Designing a minibinder against a helix-turn-helix protein from Anaerotruncus colihominis

This site on a helix-turn-helix protein from Anaerotruncus colihominis poses a mixed chemical problem. Phenylalanine, leucine and cysteine side chains offer a nonpolar surface, but both acidic and basic residues lie alongside, so a binder must cover the first while accommodating the second. All structures and effects on binding described here are computed, not measured.

Target sequence: MKCDESKFILACNLLEYRLDKHLSQEEMAFRIDLSVTSYAEIERAQVHTNLEILDYISRATGLSPAQLLTPLCQNAPVVSSK

Starting binder: QPPPRYRLTRDFEMRGRTVRATAVDDTVTAEIDGRTRTLDLEDPLRDGNAAFVAEYVLANRILRAQ

Computed backbone of the complex, before any changes:
Amino acid sequence: MKCDESKFILACNLLEYRLDKHLSQEEMAFRIDLSVTSYAEIERAQVHTNLEILDYISRATGLSPAQLLTPLCQNAPVVSSK
Amino acid sequence: QPPPRYRLTRDFEMRGRTVRATAVDDTVTAEIDGRTRTLDLEDPLRDGNAAFVAEYVLANRILRAQ
């Protein structure tokens, strides 16, 4: 099973973050400054994104680009946002 | 009875453990050693990529809850 593709890794980290924070896709899209449709495509690993959008995600979540691109099973346990 | 509109079952490996995963319509379930987690998706499943993202996240949550 291949789970090392960048779009898959990002999608997993985004879904985990959203579930942990109890947010809707609409709320995530708003925070990142994307349309709900565009955000949903990223969270479903249906599109490859770019570094600019990765930076928007990073600013909105507080997760570094490196964290967002690290396989979910290798990241530190989820910590409550302040 | 009519079959579900979408059904996919697969096994995959995570951290040396076998995950048994099922996606039926909008509901995704992952199981490791008899422990399960289920998630209802906000969007209908459209392909295996969306299902696999959800399955992987649920499996990770099972392993972290040990």

The binder's helix lays Phe52, Val53, Tyr56 and Val57 over a target patch that includes Phe8, Cys12, Leu15 and Leu72. Nearby, binder residues Glu42, Asp43 and Arg61 form salt bridges with target Arg18, Arg44 and Glu16, respectively. Changed residues are always the binder's. Each design is made from, and compared with, the best so far, called the template.

Following Thr27 to Val, Ala50 to Gln and Glu55 to Ser, the predicted complex is more stable. Positions 27 and 55 make no steady target contact before or after. Gln50 lies against target Arg44, as alanine did, and binder Arg46 now joins it despite the like charge. The longer glutamine may cover Arg44 better, but no single change can be credited. This design becomes the template.

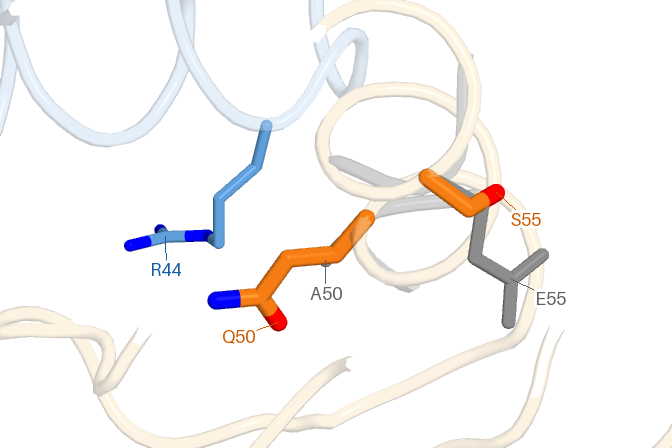
Ala50 to Gln and Glu55 to Ser near target Arg44, with old side chains gray, new ones orange and target residues blue. Throughout, dashed lines are the polar contacts of just the one model drawn; the text counts only contacts that most of the models share.

Predicted affinity after Asp43 to Val and Asn60 to Ser is greatly reduced. Ser60 still touches target Leu72, but valine cannot pair with target Arg44 and rests on Gln25 instead. Binder Asp47 takes up that salt bridge, while Glu42 loses its own, suggesting a disturbed loop.

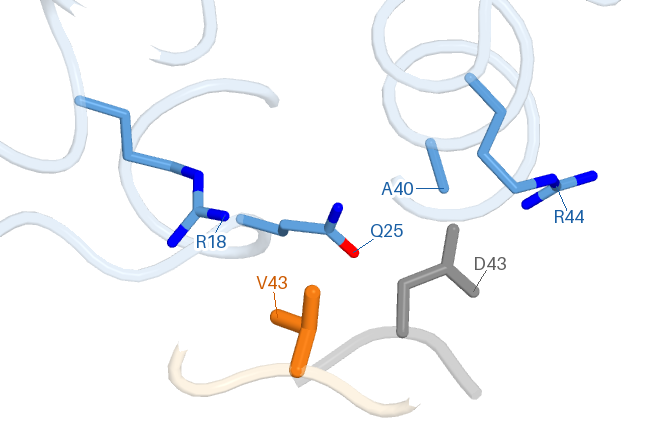
Asp43 to Val, with target Arg18, Gln25 and Arg44.

Combining Asp43 to Val, Arg46 to Lys and Asn60 to Ser probably impairs binding severely. Lys46 keeps a positive charge beside target Arg44, and Ser60 stays on Leu72. Val43 again gives up the salt bridge, which may leave that repulsion uncompensated.

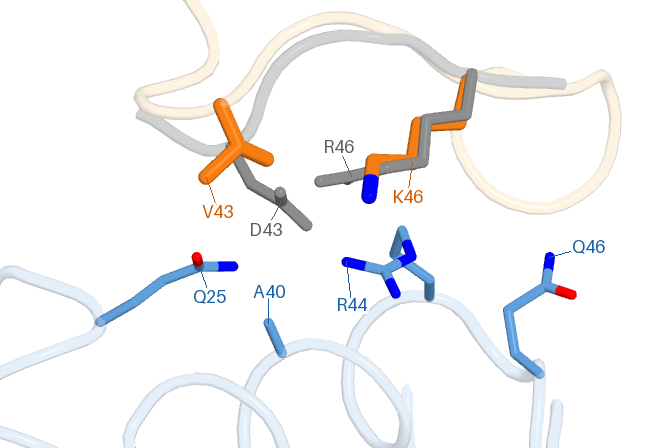
Asp43 to Val and Arg46 to Lys, with target Gln25 and Arg44.

With Glu42 to Gly, Asp43 to Val and Tyr56 to Met, the modelled complex seems much more loosely bound. Both acids lose their bridges to the target's arginines, although binder Asp47 steps in at Arg44. Met56 keeps target Cys12 but trades Phe8 for Cys3, so polar and nonpolar contacts may both suffer.

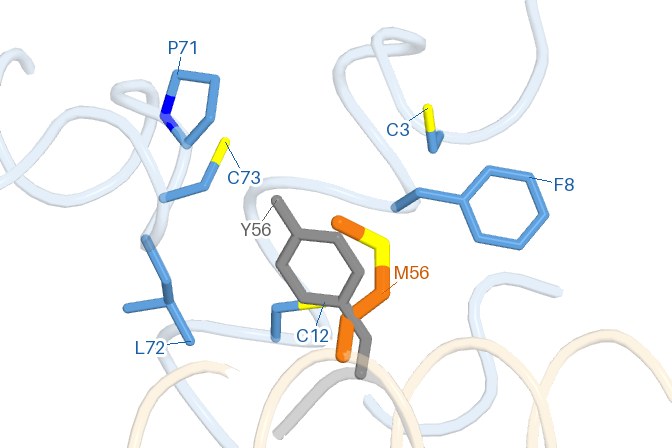
Tyr56 to Met, with target Cys3, Phe8 and Cys12.

Following Thr9 to Arg and Tyr56 to Met, the predicted complex is much less stable. Neither residue at position 9 steadily touches the target. Met56 leaves target Phe8 for Cys73 while keeping Cys12, suggesting that a flexible chain substitutes poorly for a broad ring.

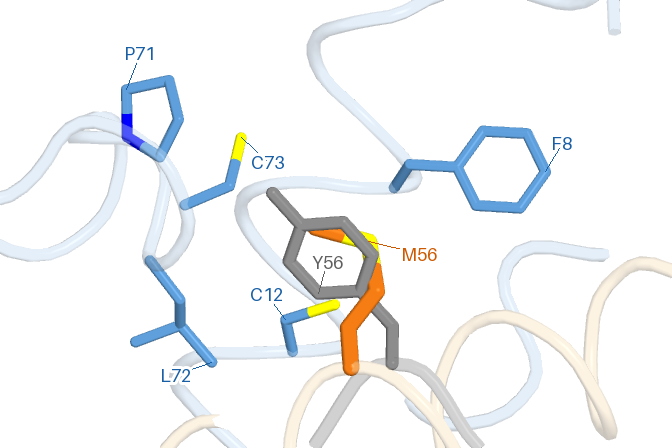
Tyr56 to Met, with target Phe8, Cys12 and Cys73.

Computed affinity after Tyr56 to Phe, Arg61 to Leu and Arg64 to Pro is sharply reduced. Both arginines had paired with target Glu16; leucine merely rests against it, and proline, which tends to break helices, makes no steady contact. The binder shifts, and Phe56 exchanges target Phe8 for Leu72. The missing hydroxyl's effect cannot be separated from the rest.

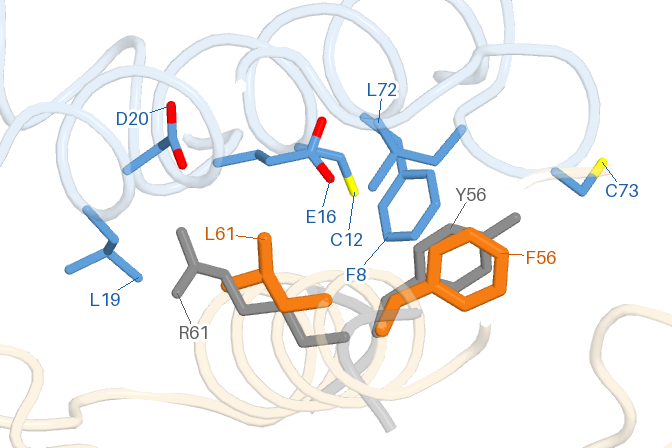
Tyr56 to Phe and Arg61 to Leu, with target Phe8, Glu16 and Leu72.

Making Val27 to Thr, Glu42 to Gly and Asp43 to Glu is predicted to impair binding. Position 27 stays out of contact. Glycine gives up the bridge to target Arg18 and the hydrogen bond to the Gln25 backbone. Glu43 keeps its charge yet loses target Arg44 and only grazes Gln25, so length seems to matter too.

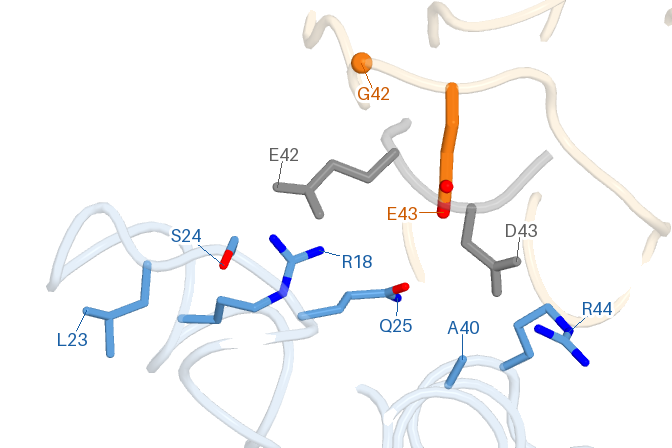
Glu42 to Gly and Asp43 to Glu, with target Arg18, Gln25 and Arg44.

With Arg15 to Gln, Leu39 to Asp and Arg61 to Lys, the modelled complex seems far more loosely bound. Gln15 and Asp39 scarcely reach target Cys73 and Leu19, which their predecessors lay against, and a carboxylate is a poor partner for leucine. Lys61 switches from target Glu16 to Asp20, and binder Glu42 loses its contacts.

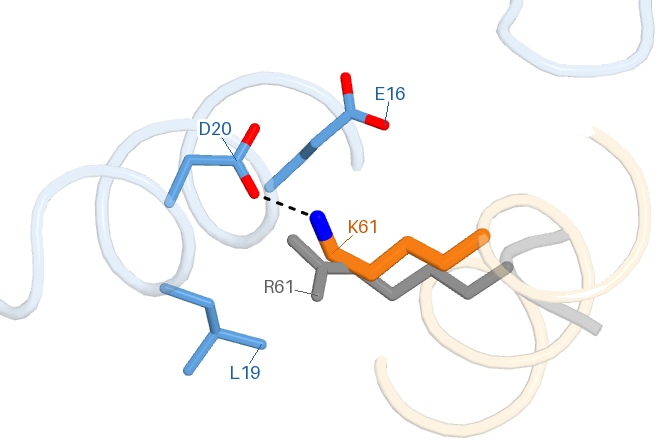
Arg61 to Lys, with target Glu16, Leu19 and Asp20.

Following Arg15 to Gly, Gln50 to Glu and Val53 to Glu, the complex is predicted to be far less stable. No reliable binding arrangement emerges, so new contacts cannot be read. Val53 had nestled among target Phe8, Ala11, Cys12 and Leu15, and burying a charge there is a plausible cause.

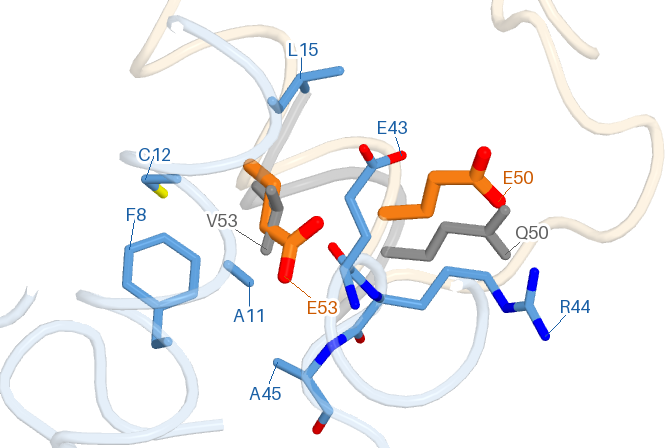
Val53 to Glu and Gln50 to Glu, with target Phe8, Cys12, Leu15 and Arg44.

Expected affinity after Asp43 to Leu and Phe52 to Trp is much reduced. Trp52 keeps target Phe8 and adds Met1. Leu43, however, only brushes target Arg44, and binder Glu42 lets go of Arg18. The extra aromatic surface apparently does not make up for two salt bridges.

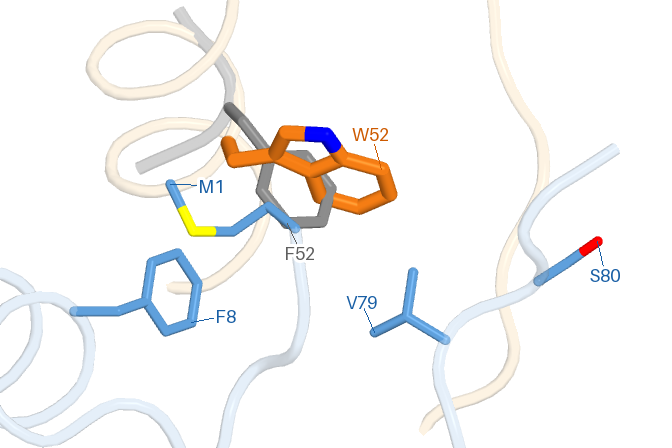
Phe52 to Trp, with target Met1 and Phe8.

Introducing Glu42 to Ala, Gln50 to Leu and Arg61 to Lys probably impairs binding greatly. Alanine, short and uncharged, loses target Arg18, Ser24 and Gln25. Leu50 still meets target Arg44, though binder Arg46 no longer does, and Lys61 again moves to target Asp20. The cost may be spread across all three sites.

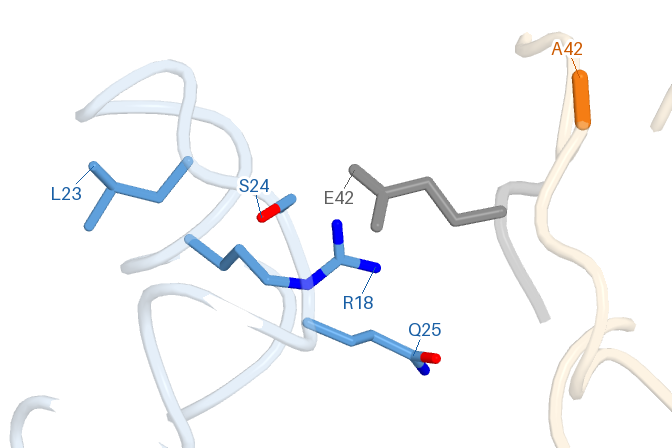
Glu42 to Ala, with target Arg18, Ser24 and Gln25.

With Asp43 to Val and Arg46 to Lys, the modelled complex seems much more loosely bound. Val43 abandons target Arg44 for Gln25, Lys46 stays beside Arg44, and binder Glu42 loses its hold. The earlier loss with this pair therefore does not require Ser60, and Val43 is the common suspect.

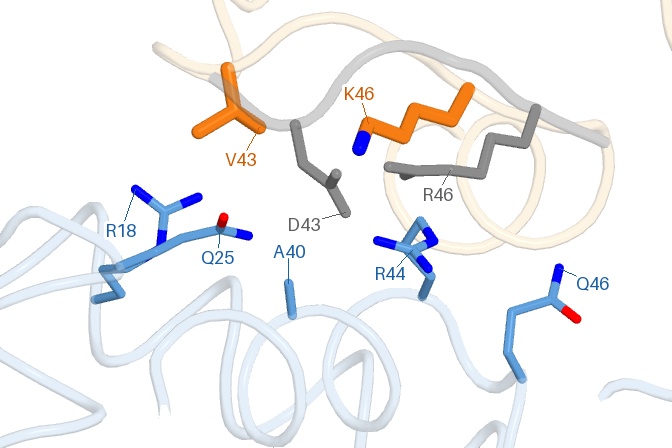
Asp43 to Val and Arg46 to Lys, with target Arg18, Gln25 and Arg44.

Following Asp43 to Asn and Arg61 to Gln, the predicted complex is less stable. Asparagine has nearly aspartate's shape but hardly touches target Arg44, suggesting that the charge holds this contact. Gln61 loses target Glu16, and binder Glu42 loses Arg18. A new bridge from binder Arg64 to target Asp20 seems insufficient compensation.

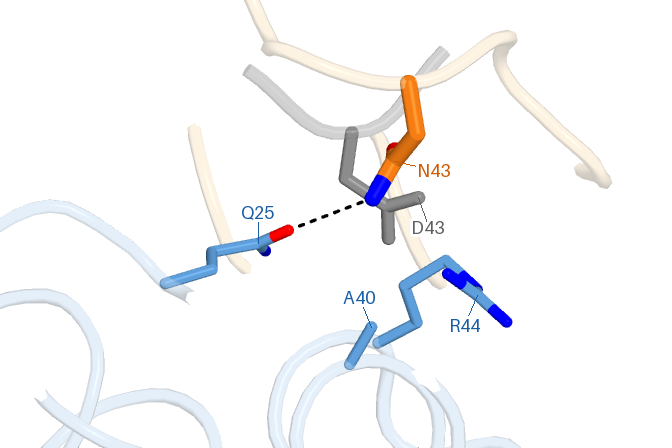
Asp43 to Asn, with target Gln25 and Arg44.

Predicted affinity after Glu42 to Asp and Gln50 to Ser is reduced. Ser50 still touches target Arg44, but Asp42, one carbon shorter, appears unable to reach target Arg18 or the Gln25 backbone. Binder Asp43 gains a hydrogen bond to Gln25 but also approaches the like-charged target Glu43.

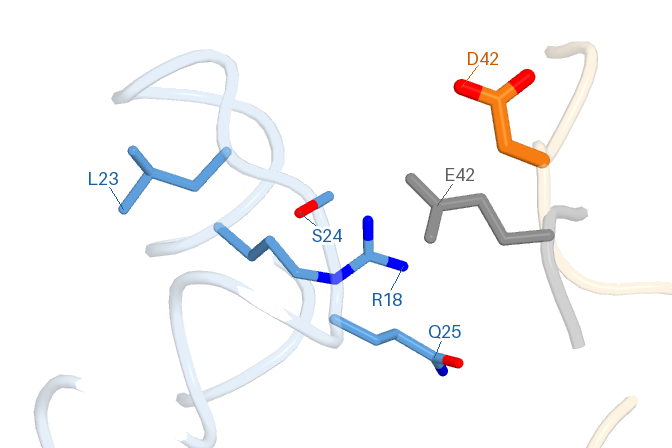
Glu42 to Asp, with target Arg18, Ser24 and Gln25.

Pairing Tyr56 to Ser with Arg61 to Lys is expected to impair binding. Serine loses target Phe8 and only skims Cys12, probably leaving nonpolar surface uncovered. Lys61 again chooses target Asp20 over Glu16, and also lies on Leu19. The contacts do not explain why the loss is smaller than in the Met56 designs.

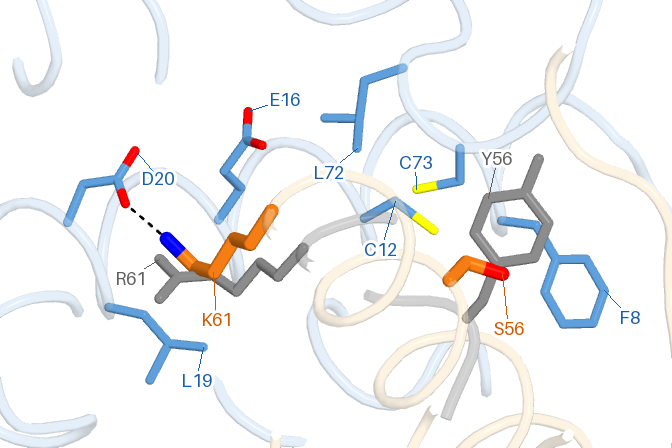
Tyr56 to Ser and Arg61 to Lys, with target Phe8, Cys12, Glu16 and Asp20.

With Arg15 to Ala, Glu42 to Phe and Phe52 to Lys, the modelled complex seems far more loosely bound. Ala15 loses target Cys73, and Phe42 exchanges its polar contacts for packing against target Leu19 and His22. Lys52 still touches target Phe8, but a charged chain probably suits that ring less well.

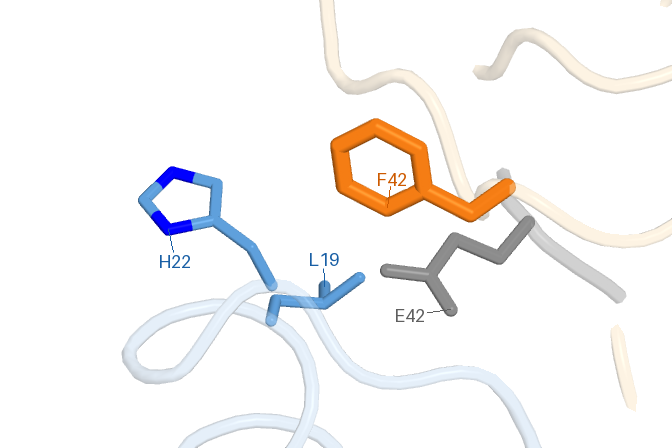
Glu42 to Phe, with target Leu19 and His22 and the old binder laid onto the new pose.

Following Asp43 to Tyr, Val53 to Trp and Val57 to Ile, the predicted complex is far less stable. The binder finds no convincing placement. Both valines had fitted against target Cys12 and Leu15, so added bulk, especially tryptophan's, may force the surfaces apart. The acid that paired with target Arg44 is also gone.

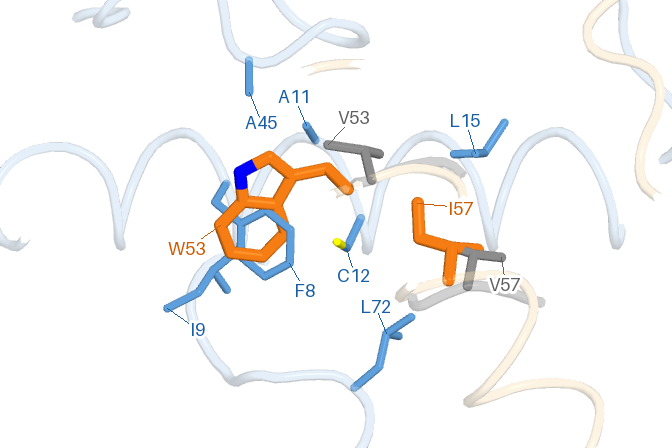
Val53 to Trp and Val57 to Ile, with target Phe8, Cys12 and Leu15 and the variant laid onto the earlier pose.

Predicted affinity after Leu8 to Glu and Asn60 to Ser is improved. Binder position 8 has no steady target contact either way, and Ser60 rests on target Leu72 as asparagine did, so the contacts do not explain the gain. Ser60 is at least tolerated when Asp43 remains. This design becomes the template.

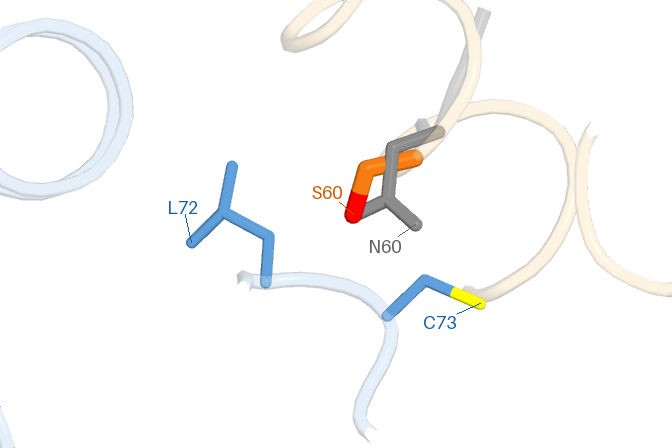
Asn60 to Ser, with target Leu72 and Cys73.

That template is the best design overall, with a confidently modelled interface and much stronger predicted binding than the start. It carries Leu8 to Glu, Thr27 to Val, Ala50 to Gln, Glu55 to Ser and Asn60 to Ser.

Final binder: QPPPRYRETRDFEMRGRTVRATAVDDVVTAEIDGRTRTLDLEDPLRDGNQAFVASYVLASRILRAQ

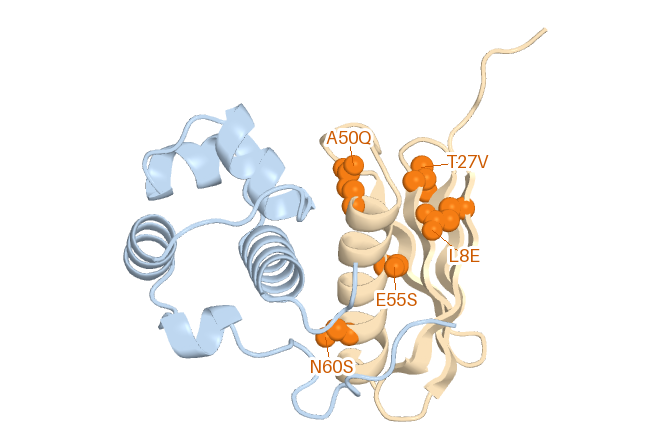
The final complex, with the target pale blue, the binder pale orange and side chains that differ from the start as orange spheres.

The predictions favor a close-fitting nonpolar helix face flanked by matched charges, although changes always came in groups and individual roles are inferred. On the binder, they favor compact valines at 53 and 57, aromatic Phe52 and Tyr56 against target Phe8, Leu39 on target Leu19 and Arg15 on target Cys73. The acids appear to need both charge and the proper length: glutamate at 42 for target Arg18 and the Gln25 backbone, and aspartate at 43 for target Arg44. Arginines at 61 and 64 suit target Glu16, while Gln50 and Ser60 are acceptable polar neighbors. The predictions argue against charge or bulk at 53, losing the ring at 56, neutralizing or resizing either acid, and replacing Arg61, even with lysine.